A nanobody against the loops of endoribonuclease L-PSP

A loop lysine is the most distinctive residue of this site on bacterial endoribonuclease L-PSP, offering a binder a positive charge, a long hydrocarbon stem and backbone hydrogen bonds. All structures and binding outcomes here are computed predictions, and none comes from an experiment.

The target sequence is: MLRVISTDKAPAAVGPYSQAIAAGGFLFVSGQIPLNPLTGELVTDFEGACRQSLENLFAVVAAGGSSLDNIVKVNIYVRDMGKFSILNEIYMTYFKEHKPARAVVEVSNLPKNAPVEMEAVAIIP

The starting nanobody is: QLQLVESGGGLVQAGGSMRLSCAASRNKGVILMGWHRQAPGKQRELVAKIVASREYYADSVKGRFTISRDNTKNTVYLQMNSLKVEDTAVYYCAADYLDGPDPYWGQGTQVTVSS

Predicted complex (target, then binder):
């Protein structure tokens, strides 16, 4: 069965998509740009943006009944691959012991001209 | 292209009420909508905004102004009660959309509060 995930602890879905879908024991989380879910403002400094995107991602994962330790795949999109080491420094503060499968891809643009976007797949325990 | 159309401005006596409306020509992708104002000789300032279902107000208007949104008409409203002379300004509708870095602005509507 499909279950639509919605939480006010992450940016609202403002288009033809859900924040996440739970199906078949998996949670599929939509891409998270670094919008502050309370103010609607975009975090534009790269270090803070990585943190905000990860926190938005984790808020949706938690709303789906899952957790950081149950994330199995993270896809990361950046506008500037030259900031890869900064991305890793921030990322490793969240994924210390548990390390999901990961891709990092440079793209020409993202919604709101965001510096980073992250999506994930998690197991629902 | 996206258009924001304000209406409802005009002249009102102090203590009176007025309702502003802003209709957006596109409803998909809007992150927030809000109202700003610019009094003569001053910088444009936030009055109120609505983010998802959360309402935010400048301190100077709390308890007197109410922002709301009609989801069926893609329209945001500003109900202004207990108006003061210092509320005199051009009021601008703003909408921030997912597909661009900058907000879109209406052309503004004049609100004049007479003593």
């Amino acid at each position: 069965m499909l279950r639509v995930i919605s939480t006010d602890k992450a940016p609202a879905a403002v288009g033809p998509y859900s924040q996440a879908i739970a199906a078949g024991g998996f949670l599929f989380v939509s891409g998270q740009i670094p919008l502050n879910p309370l103010t609607g403002e975009l975090v534009t400094d790269f270090e803070g943006a990585c943190r905000q995107s990860l926190e938005n991602l984790f808020a949706v994962v938690a709303a789906g009944g899952s957790s950081l330790d149950n994330i199995v795949k993270v896809n990361i999109y950046v506008r500037d691959m030259g900031k890869f080491s900064i991305l890793n420094e921030i990322y490793m503060t969240y994924f210390k012991e548990h390390k999901p499968a990961r891709a990092v891809v440079e793209v020409s643009n993202l919604p709101k001209n965001a510096p980073v976007e992250m999506e994930a797949v998690a197991i629902i325990p | 292209q996206l258009q924001l159309v304000e209406s409802g401005g005009g002249l009102v006596q102090a203590g009176g009420s007025m309702r502003l409306s802003c209709a957006a020509s596109r409803n998909k992708g809007v992150i927030l909508m809000g109202w700003h104002r610019q009094a003569p000789g001053k910088q444009r300032e936030l009055v109120a905004k609505i983010v998802a279902s959360r309402e935010y107000y400048a301190d100077s208007v709390k308890g007197r102004f109410t922002i709301s949104r009609d989801n069926t008409k893609n329209t945001v409203y500003l109900q202004m009660n207990s108006l003061k002379v210092e509320d005199t300004a051009v009021y601008y509708c703003a909408a921030d959309y997912l597909d661009g870095p900058d907000p879109y602005w209406g052309q503004g509507t004049q609100v004049t509060v007479s003593s």

Numbering runs sequentially along each chain, not by an antibody scheme. The lysine is target Lys112, which initially meets the nanobody's first and third binding loops, CDR1 and CDR3. CDR2 lies along target Pro37 to Glu41. Each variant is built from and compared with the working design, the best so far.

1. Changing serine 53 to lysine and tyrosine 56 to leucine, both in CDR2, is predicted to stabilize the complex. Position 53 has no steady target contact either way. Tyr56 hydrogen-bonds to the backbone of target Leu38, whereas Leu56 only grazes Leu38 and Thr39. Binder Val51 replaces Ile31 against target Gly40, and binder Arg54 loses its bonds to target Asp8 and Pro37. These contacts do not readily explain the gain. Both changes enter the working design.

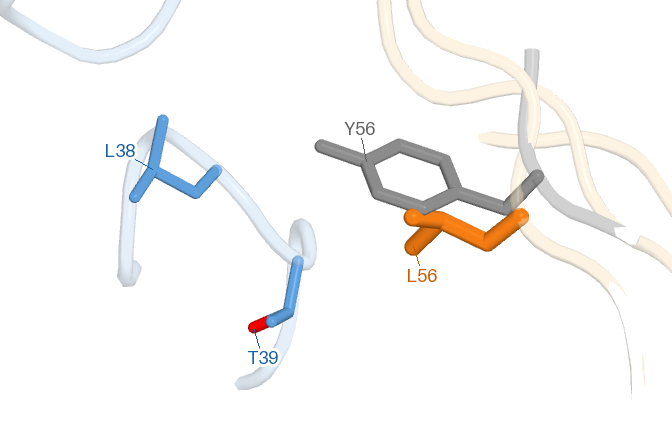
Tyrosine 56 to leucine, with the old side chain gray, the new one orange, and target Leu38 and Thr39 blue. Dashes in these pictures mark polar contacts in a single prediction; the description keeps to bonds found in a majority of the models.

2. Aspartate 96 to glutamate, in CDR3, is predicted to destabilize the complex greatly. Asp96 forms a salt bridge with target Lys112, while the variant has no reliable binding arrangement. Glutamate keeps the charge but adds a methylene, suggesting that the placement of the carboxylate matters.

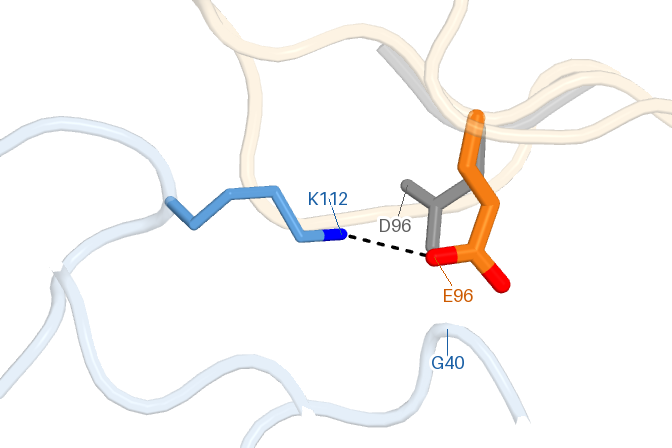
Aspartate 96 to glutamate, with target Gly40 and Lys112.

3. Isoleucine 31 to valine in CDR1, with lysine 49 to leucine in CDR2, brings a large predicted destabilization. Ile31 rests against target Leu35 and Lys112; Lys49 pairs with target Glu41 and hydrogen-bonds to the Thr39 backbone. The variant cannot be placed confidently. Valine offers less packing surface and leucine can make neither polar bond, so either could be responsible.

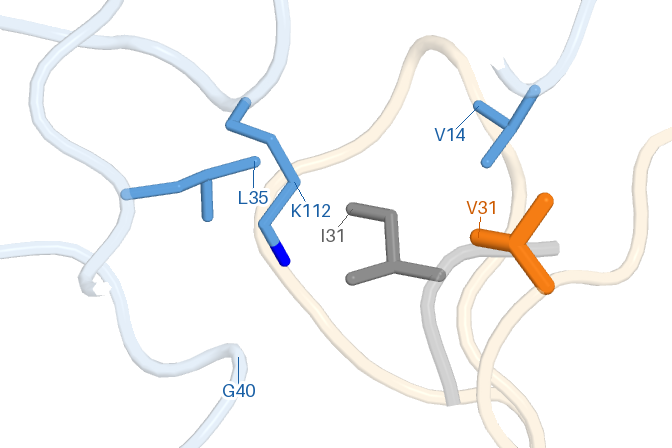
Isoleucine 31 to valine, overlaid on the earlier pose, with target Val14, Leu35, Gly40 and Lys112.

4. Changing aspartate 96 to tyrosine is predicted to destabilize the complex severely. A neutral ring cannot replace the salt bridge to target Lys112, and no dependable pose emerges. Taken with the glutamate variant, this suggests that the position needs both a short side chain and a negative charge.

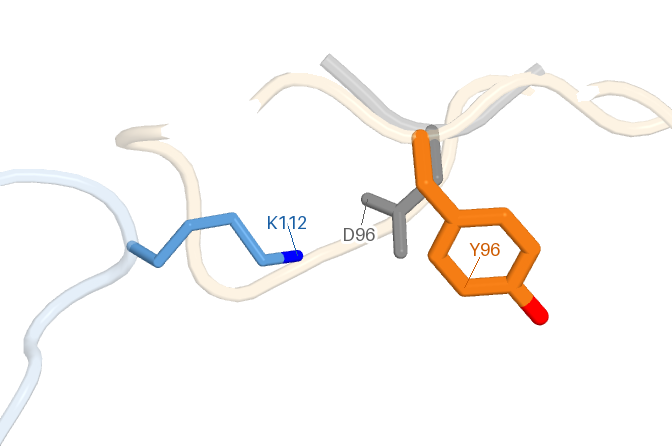
Aspartate 96 to tyrosine, overlaid on the earlier pose, with target Lys112.

5. Lysine 49 to glutamine, together with tyrosine 97 to aspartate in CDR3, is predicted to be strongly destabilizing. The nanobody's placement becomes uncertain. Glutamine could still donate a hydrogen bond to target Thr39, but lacks the charge to pair with Glu41. Binder Tyr97 only brushes target Lys112, yet an acid there might disturb CDR3, so the cause remains open.

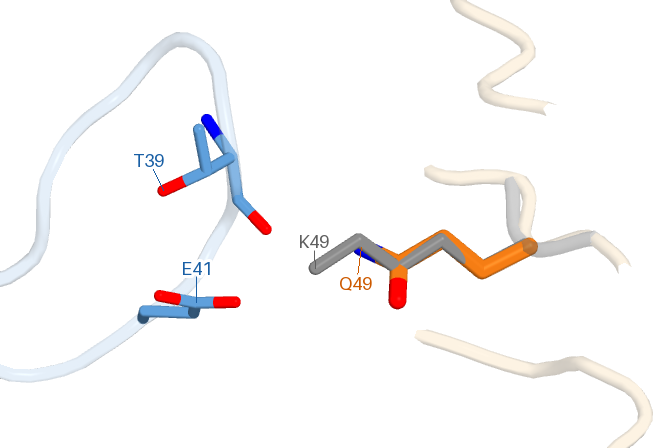
Lysine 49 to glutamine, overlaid on the earlier pose, with target Thr39 and Glu41.

6. In CDR3, leucine 98 to glutamate and proline 101 to serine are predicted to destabilize the complex sharply. Leu98 nestles against target Val14, Tyr17 and Pro111, Pro101 lies against target Asn113, and both hydrogen-bond to Lys112 through backbone atoms. No convincing pose remains. Putting charge in a nonpolar patch may be costly, as may giving up proline's rigidity.

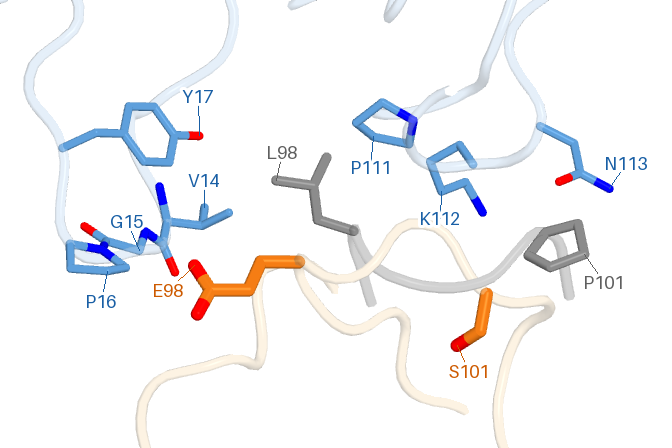
Leucine 98 to glutamate and proline 101 to serine, overlaid on the earlier pose, with target Val14, Tyr17, Pro111, Lys112 and Asn113.

7. With glycine 29 to alanine and isoleucine 31 to proline, the complex is predicted to be far less stable. Gly29 shares a backbone hydrogen bond with target Val14, and Ile31 contacts target Leu35 and Lys112; the variant's contacts cannot be assigned. Both changes restrict backbone angles, so either might reshape CDR1.

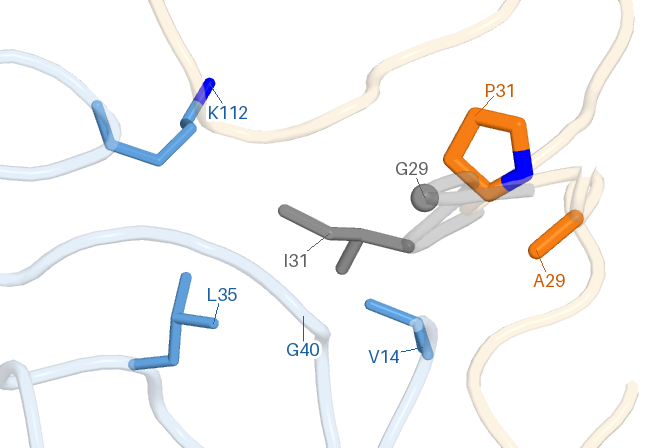
Glycine 29 to alanine and isoleucine 31 to proline, overlaid on the earlier pose, with target Val14, Leu35, Gly40 and Lys112.

8. Valine 30 to isoleucine in CDR1 and glutamate 55 to proline in CDR2 leave predicted stability about the same. Position 30 skims target Val14 before and after, and position 55 makes no lasting target contact, which may explain the tolerance. Neither change is kept.

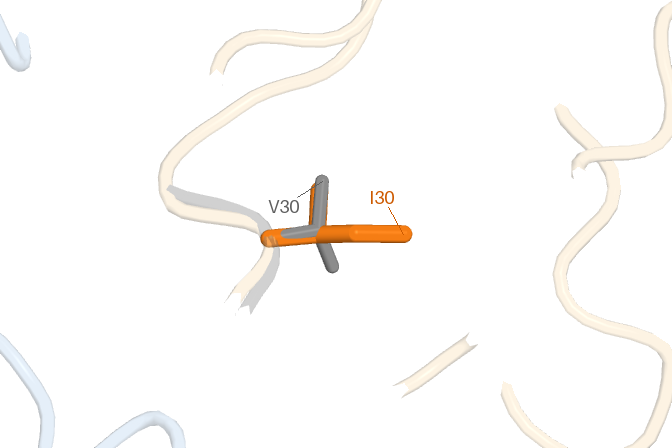
Valine 30 to isoleucine, with no target residue close enough to draw.

9. Isoleucine 31 to glutamine is predicted to destabilize the complex greatly. Packing against target Leu35 and Lys112 gives way to an unresolved pose. A polar amide probably suits the leucine and the lysine's stem poorly, and this lone change shows that position 31 matters in itself.

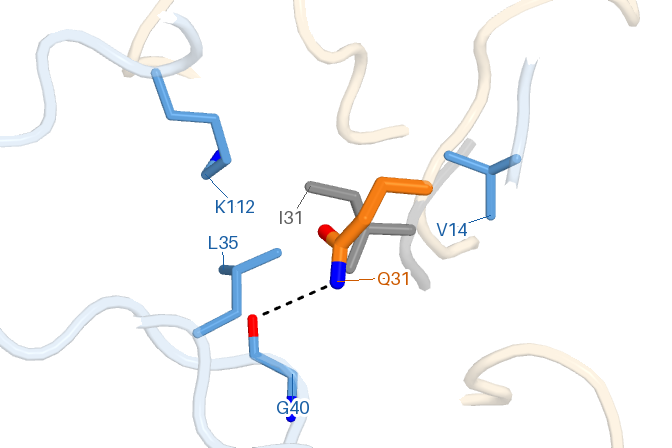
Isoleucine 31 to glutamine, with target Val14, Leu35, Gly40 and Lys112.

10. Pairing leucine 32 to valine in CDR1 with valine 51 to alanine in CDR2 gives a large predicted loss of stability. Leu32 leans on target Gly40, and Val51 on target Thr39 and Gly40, but the variant has no trustworthy placement. Trimming both may leave this loop poorly covered, though their effects are not separated here.

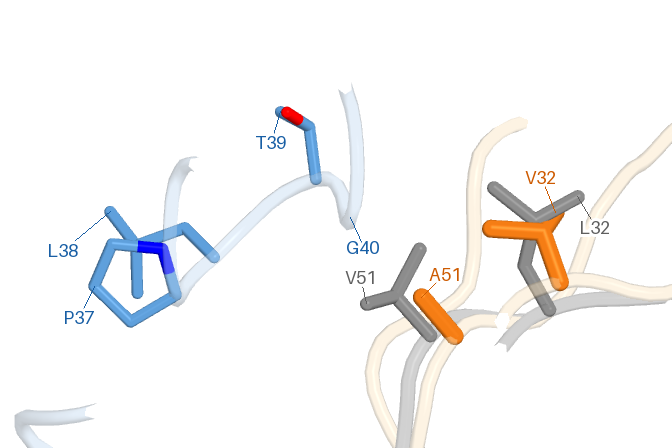
Leucine 32 to valine and valine 51 to alanine, with target Pro37, Leu38, Thr39 and Gly40.

11. Valine 51 to isoleucine is predicted to destabilize the complex. Ile51 retains the contact with target Thr39 but loses the one with Gly40. Both side chains are branched and nonpolar, so the extra carbon probably fits this loop less well. Valine stays.

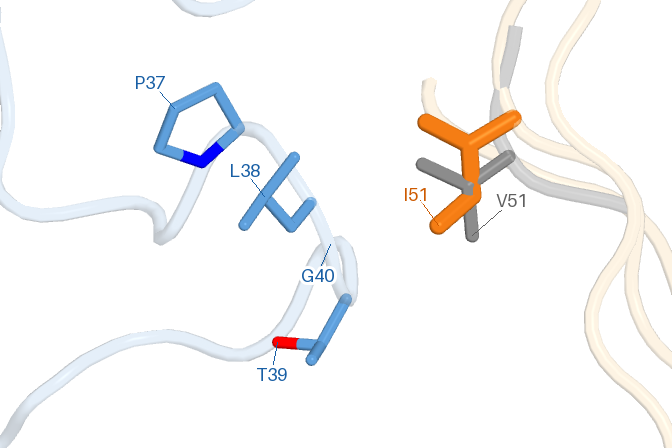
Valine 51 to isoleucine, with target Pro37, Leu38, Thr39 and Gly40.

12. Tyrosine 97 to aspartate with glycine 100 to tyrosine is predicted to destabilize the complex heavily. Beforehand, Tyr97 lightly touches target Lys112 and Gly100 makes a backbone hydrogen bond to it; afterward, the pose is uncertain. CDR3 may need glycine's flexibility, but Asp97 also appears in variant 5 and could contribute in both.

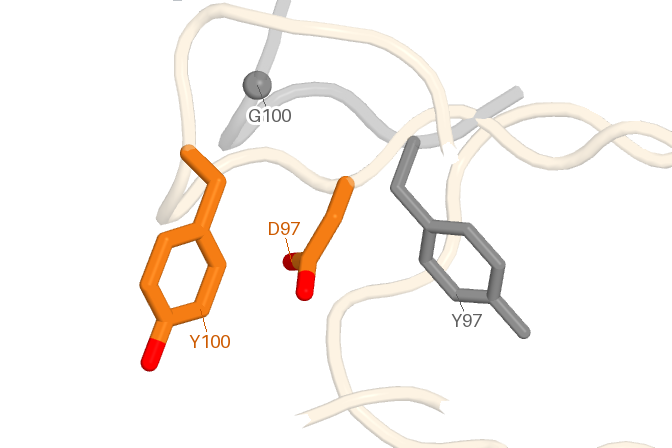
Tyrosine 97 to aspartate and glycine 100 to tyrosine, with no target residue close enough to draw.

13. Leucine 32 to valine with tyrosine 97 to phenylalanine is predicted to stabilize the complex. Position 32 still meets target Gly40, position 97 still grazes target Lys112, and binder Gly100 loses its hydrogen bond to that lysine. The contacts leave the gain unexplained, but the result points toward Ala51 as the likelier problem in variant 10. Both changes join the working design.

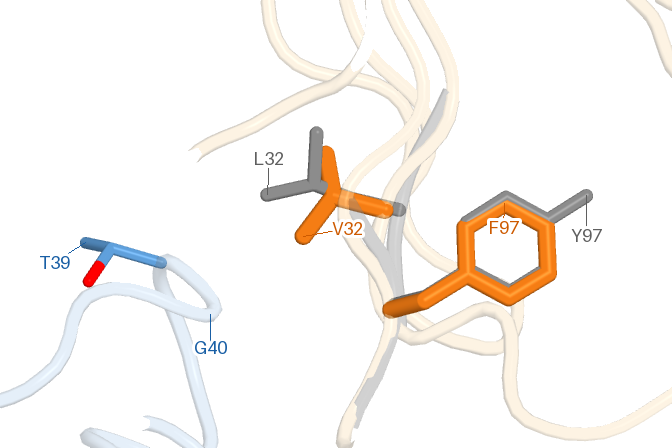
Leucine 32 to valine and tyrosine 97 to phenylalanine, with target Thr39 and Gly40.

14. Changing arginine 54 to isoleucine in CDR2 and leucine 98 to phenylalanine in CDR3 is predicted to be greatly destabilizing. Arg54 lies against target Leu38, and Leu98 against target Val14 and Pro111, while the variant finds no clear placement. The ring may crowd that patch, or losing arginine's reach and charge may be costly.

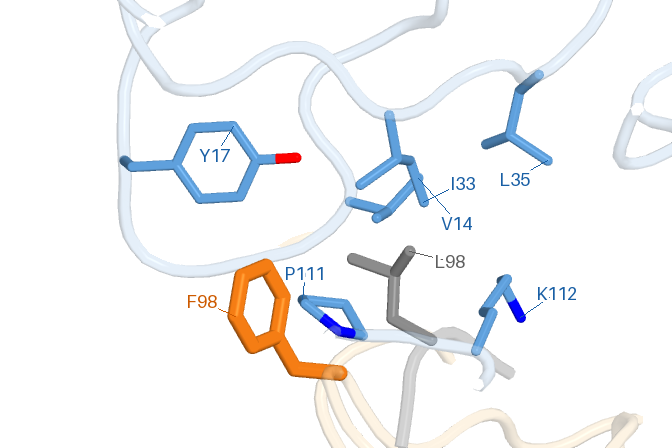
Leucine 98 to phenylalanine, with target Val14, Tyr17, Ile33, Leu35, Pro111 and Lys112.

15. Returning phenylalanine 97 to tyrosine leaves predicted stability essentially unchanged. Either ring scarcely reaches target Lys112, though binder Gly100 regains its hydrogen bond there. The hydroxyl seems unimportant, implying that Val32 supplies the gain in variant 13. The working design keeps Phe97.

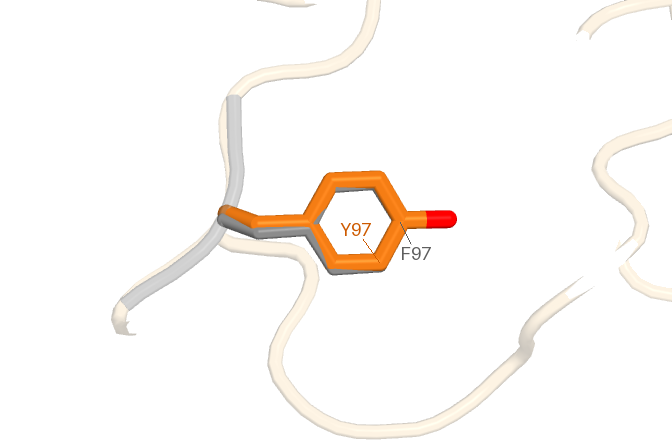
Phenylalanine 97 to tyrosine, with no target residue close enough to draw.

16. Valine 32 to tryptophan is predicted to stabilize the complex. Trp32 keeps the contact with target Gly40, which binder Ile31 regains and Val51 loses. Binder Leu56 settles against target Thr39, and binder Gly100 again bonds to Lys112. A broad ring may cover glycine's exposed backbone well, although size alone cannot explain why valine also outperforms leucine. Trp32 is carried forward.

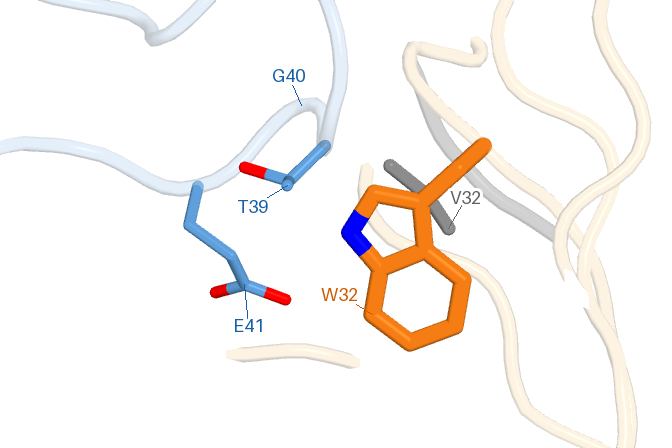
Valine 32 to tryptophan, with target Thr39, Gly40 and Glu41.

17. Valine 30 to isoleucine and phenylalanine 97 to tyrosine are predicted neither to stabilize nor to destabilize the complex appreciably. Their respective contacts with target Val14 and Lys112 remain marginal, consistent with variants 8 and 15. Neither is kept.

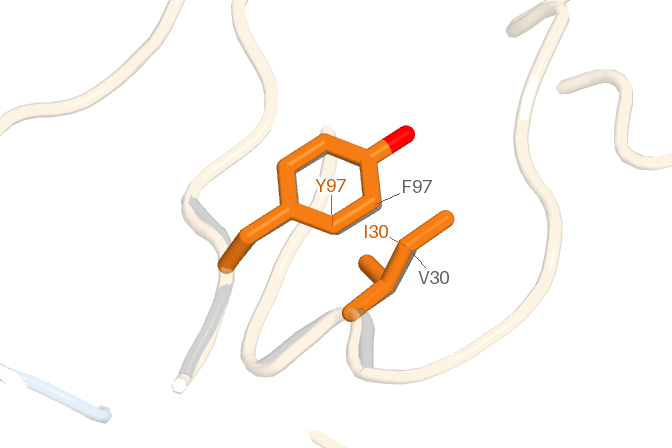
Valine 30 to isoleucine and phenylalanine 97 to tyrosine, with no target residue close enough to draw.

The best design overall is variant 16, predicted to form a far more stable complex than the starting nanobody. It carries Trp32, Lys53, Leu56 and Phe97. Its confidently modelled interface also shows binder Arg54 bonded to target Asp8 and the Pro37 backbone, as at the start.

Its sequence is: QLQLVESGGGLVQAGGSMRLSCAASRNKGVIWMGWHRQAPGKQRELVAKIVAKRELYADSVKGRFTISRDNTKNTVYLQMNSLKVEDTAVYYCAADFLDGPDPYWGQGTQVTVSS

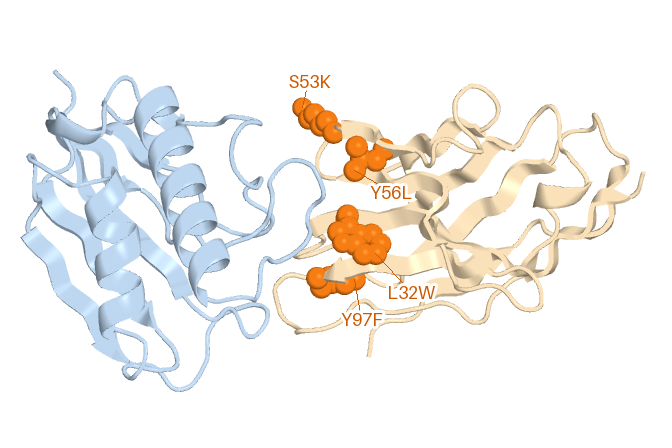
The whole final complex, with the target pale blue, the binder pale orange and side chains that differ from the start as orange spheres.

The predictions favor a binder that surrounds target Lys112, with a short acid at position 96 for its charge and a nonpolar isoleucine at 31 against it and Leu35. Binder Leu98, Gly100 and Pro101 add backbone hydrogen bonds, Leu98 also covers target Val14 and Pro111, and binder Gly29 bonds to the Val14 backbone. These residues seem worth keeping, although they are altered only in paired changes.

Along target Thr39 to Glu41, the predictions favor tryptophan at binder position 32, valine at 51 and, again on paired evidence, a positively charged lysine at 49. Positions 30 and 97 tolerate conservative swaps. The clearest things to avoid are a longer or aromatic side chain at 96, a polar one at 31 and extra bulk at 51. Less certainly, the predictions disfavor an acid at 97 or 98, a ring at 98, alanine at 51 and an uncharged residue at 49.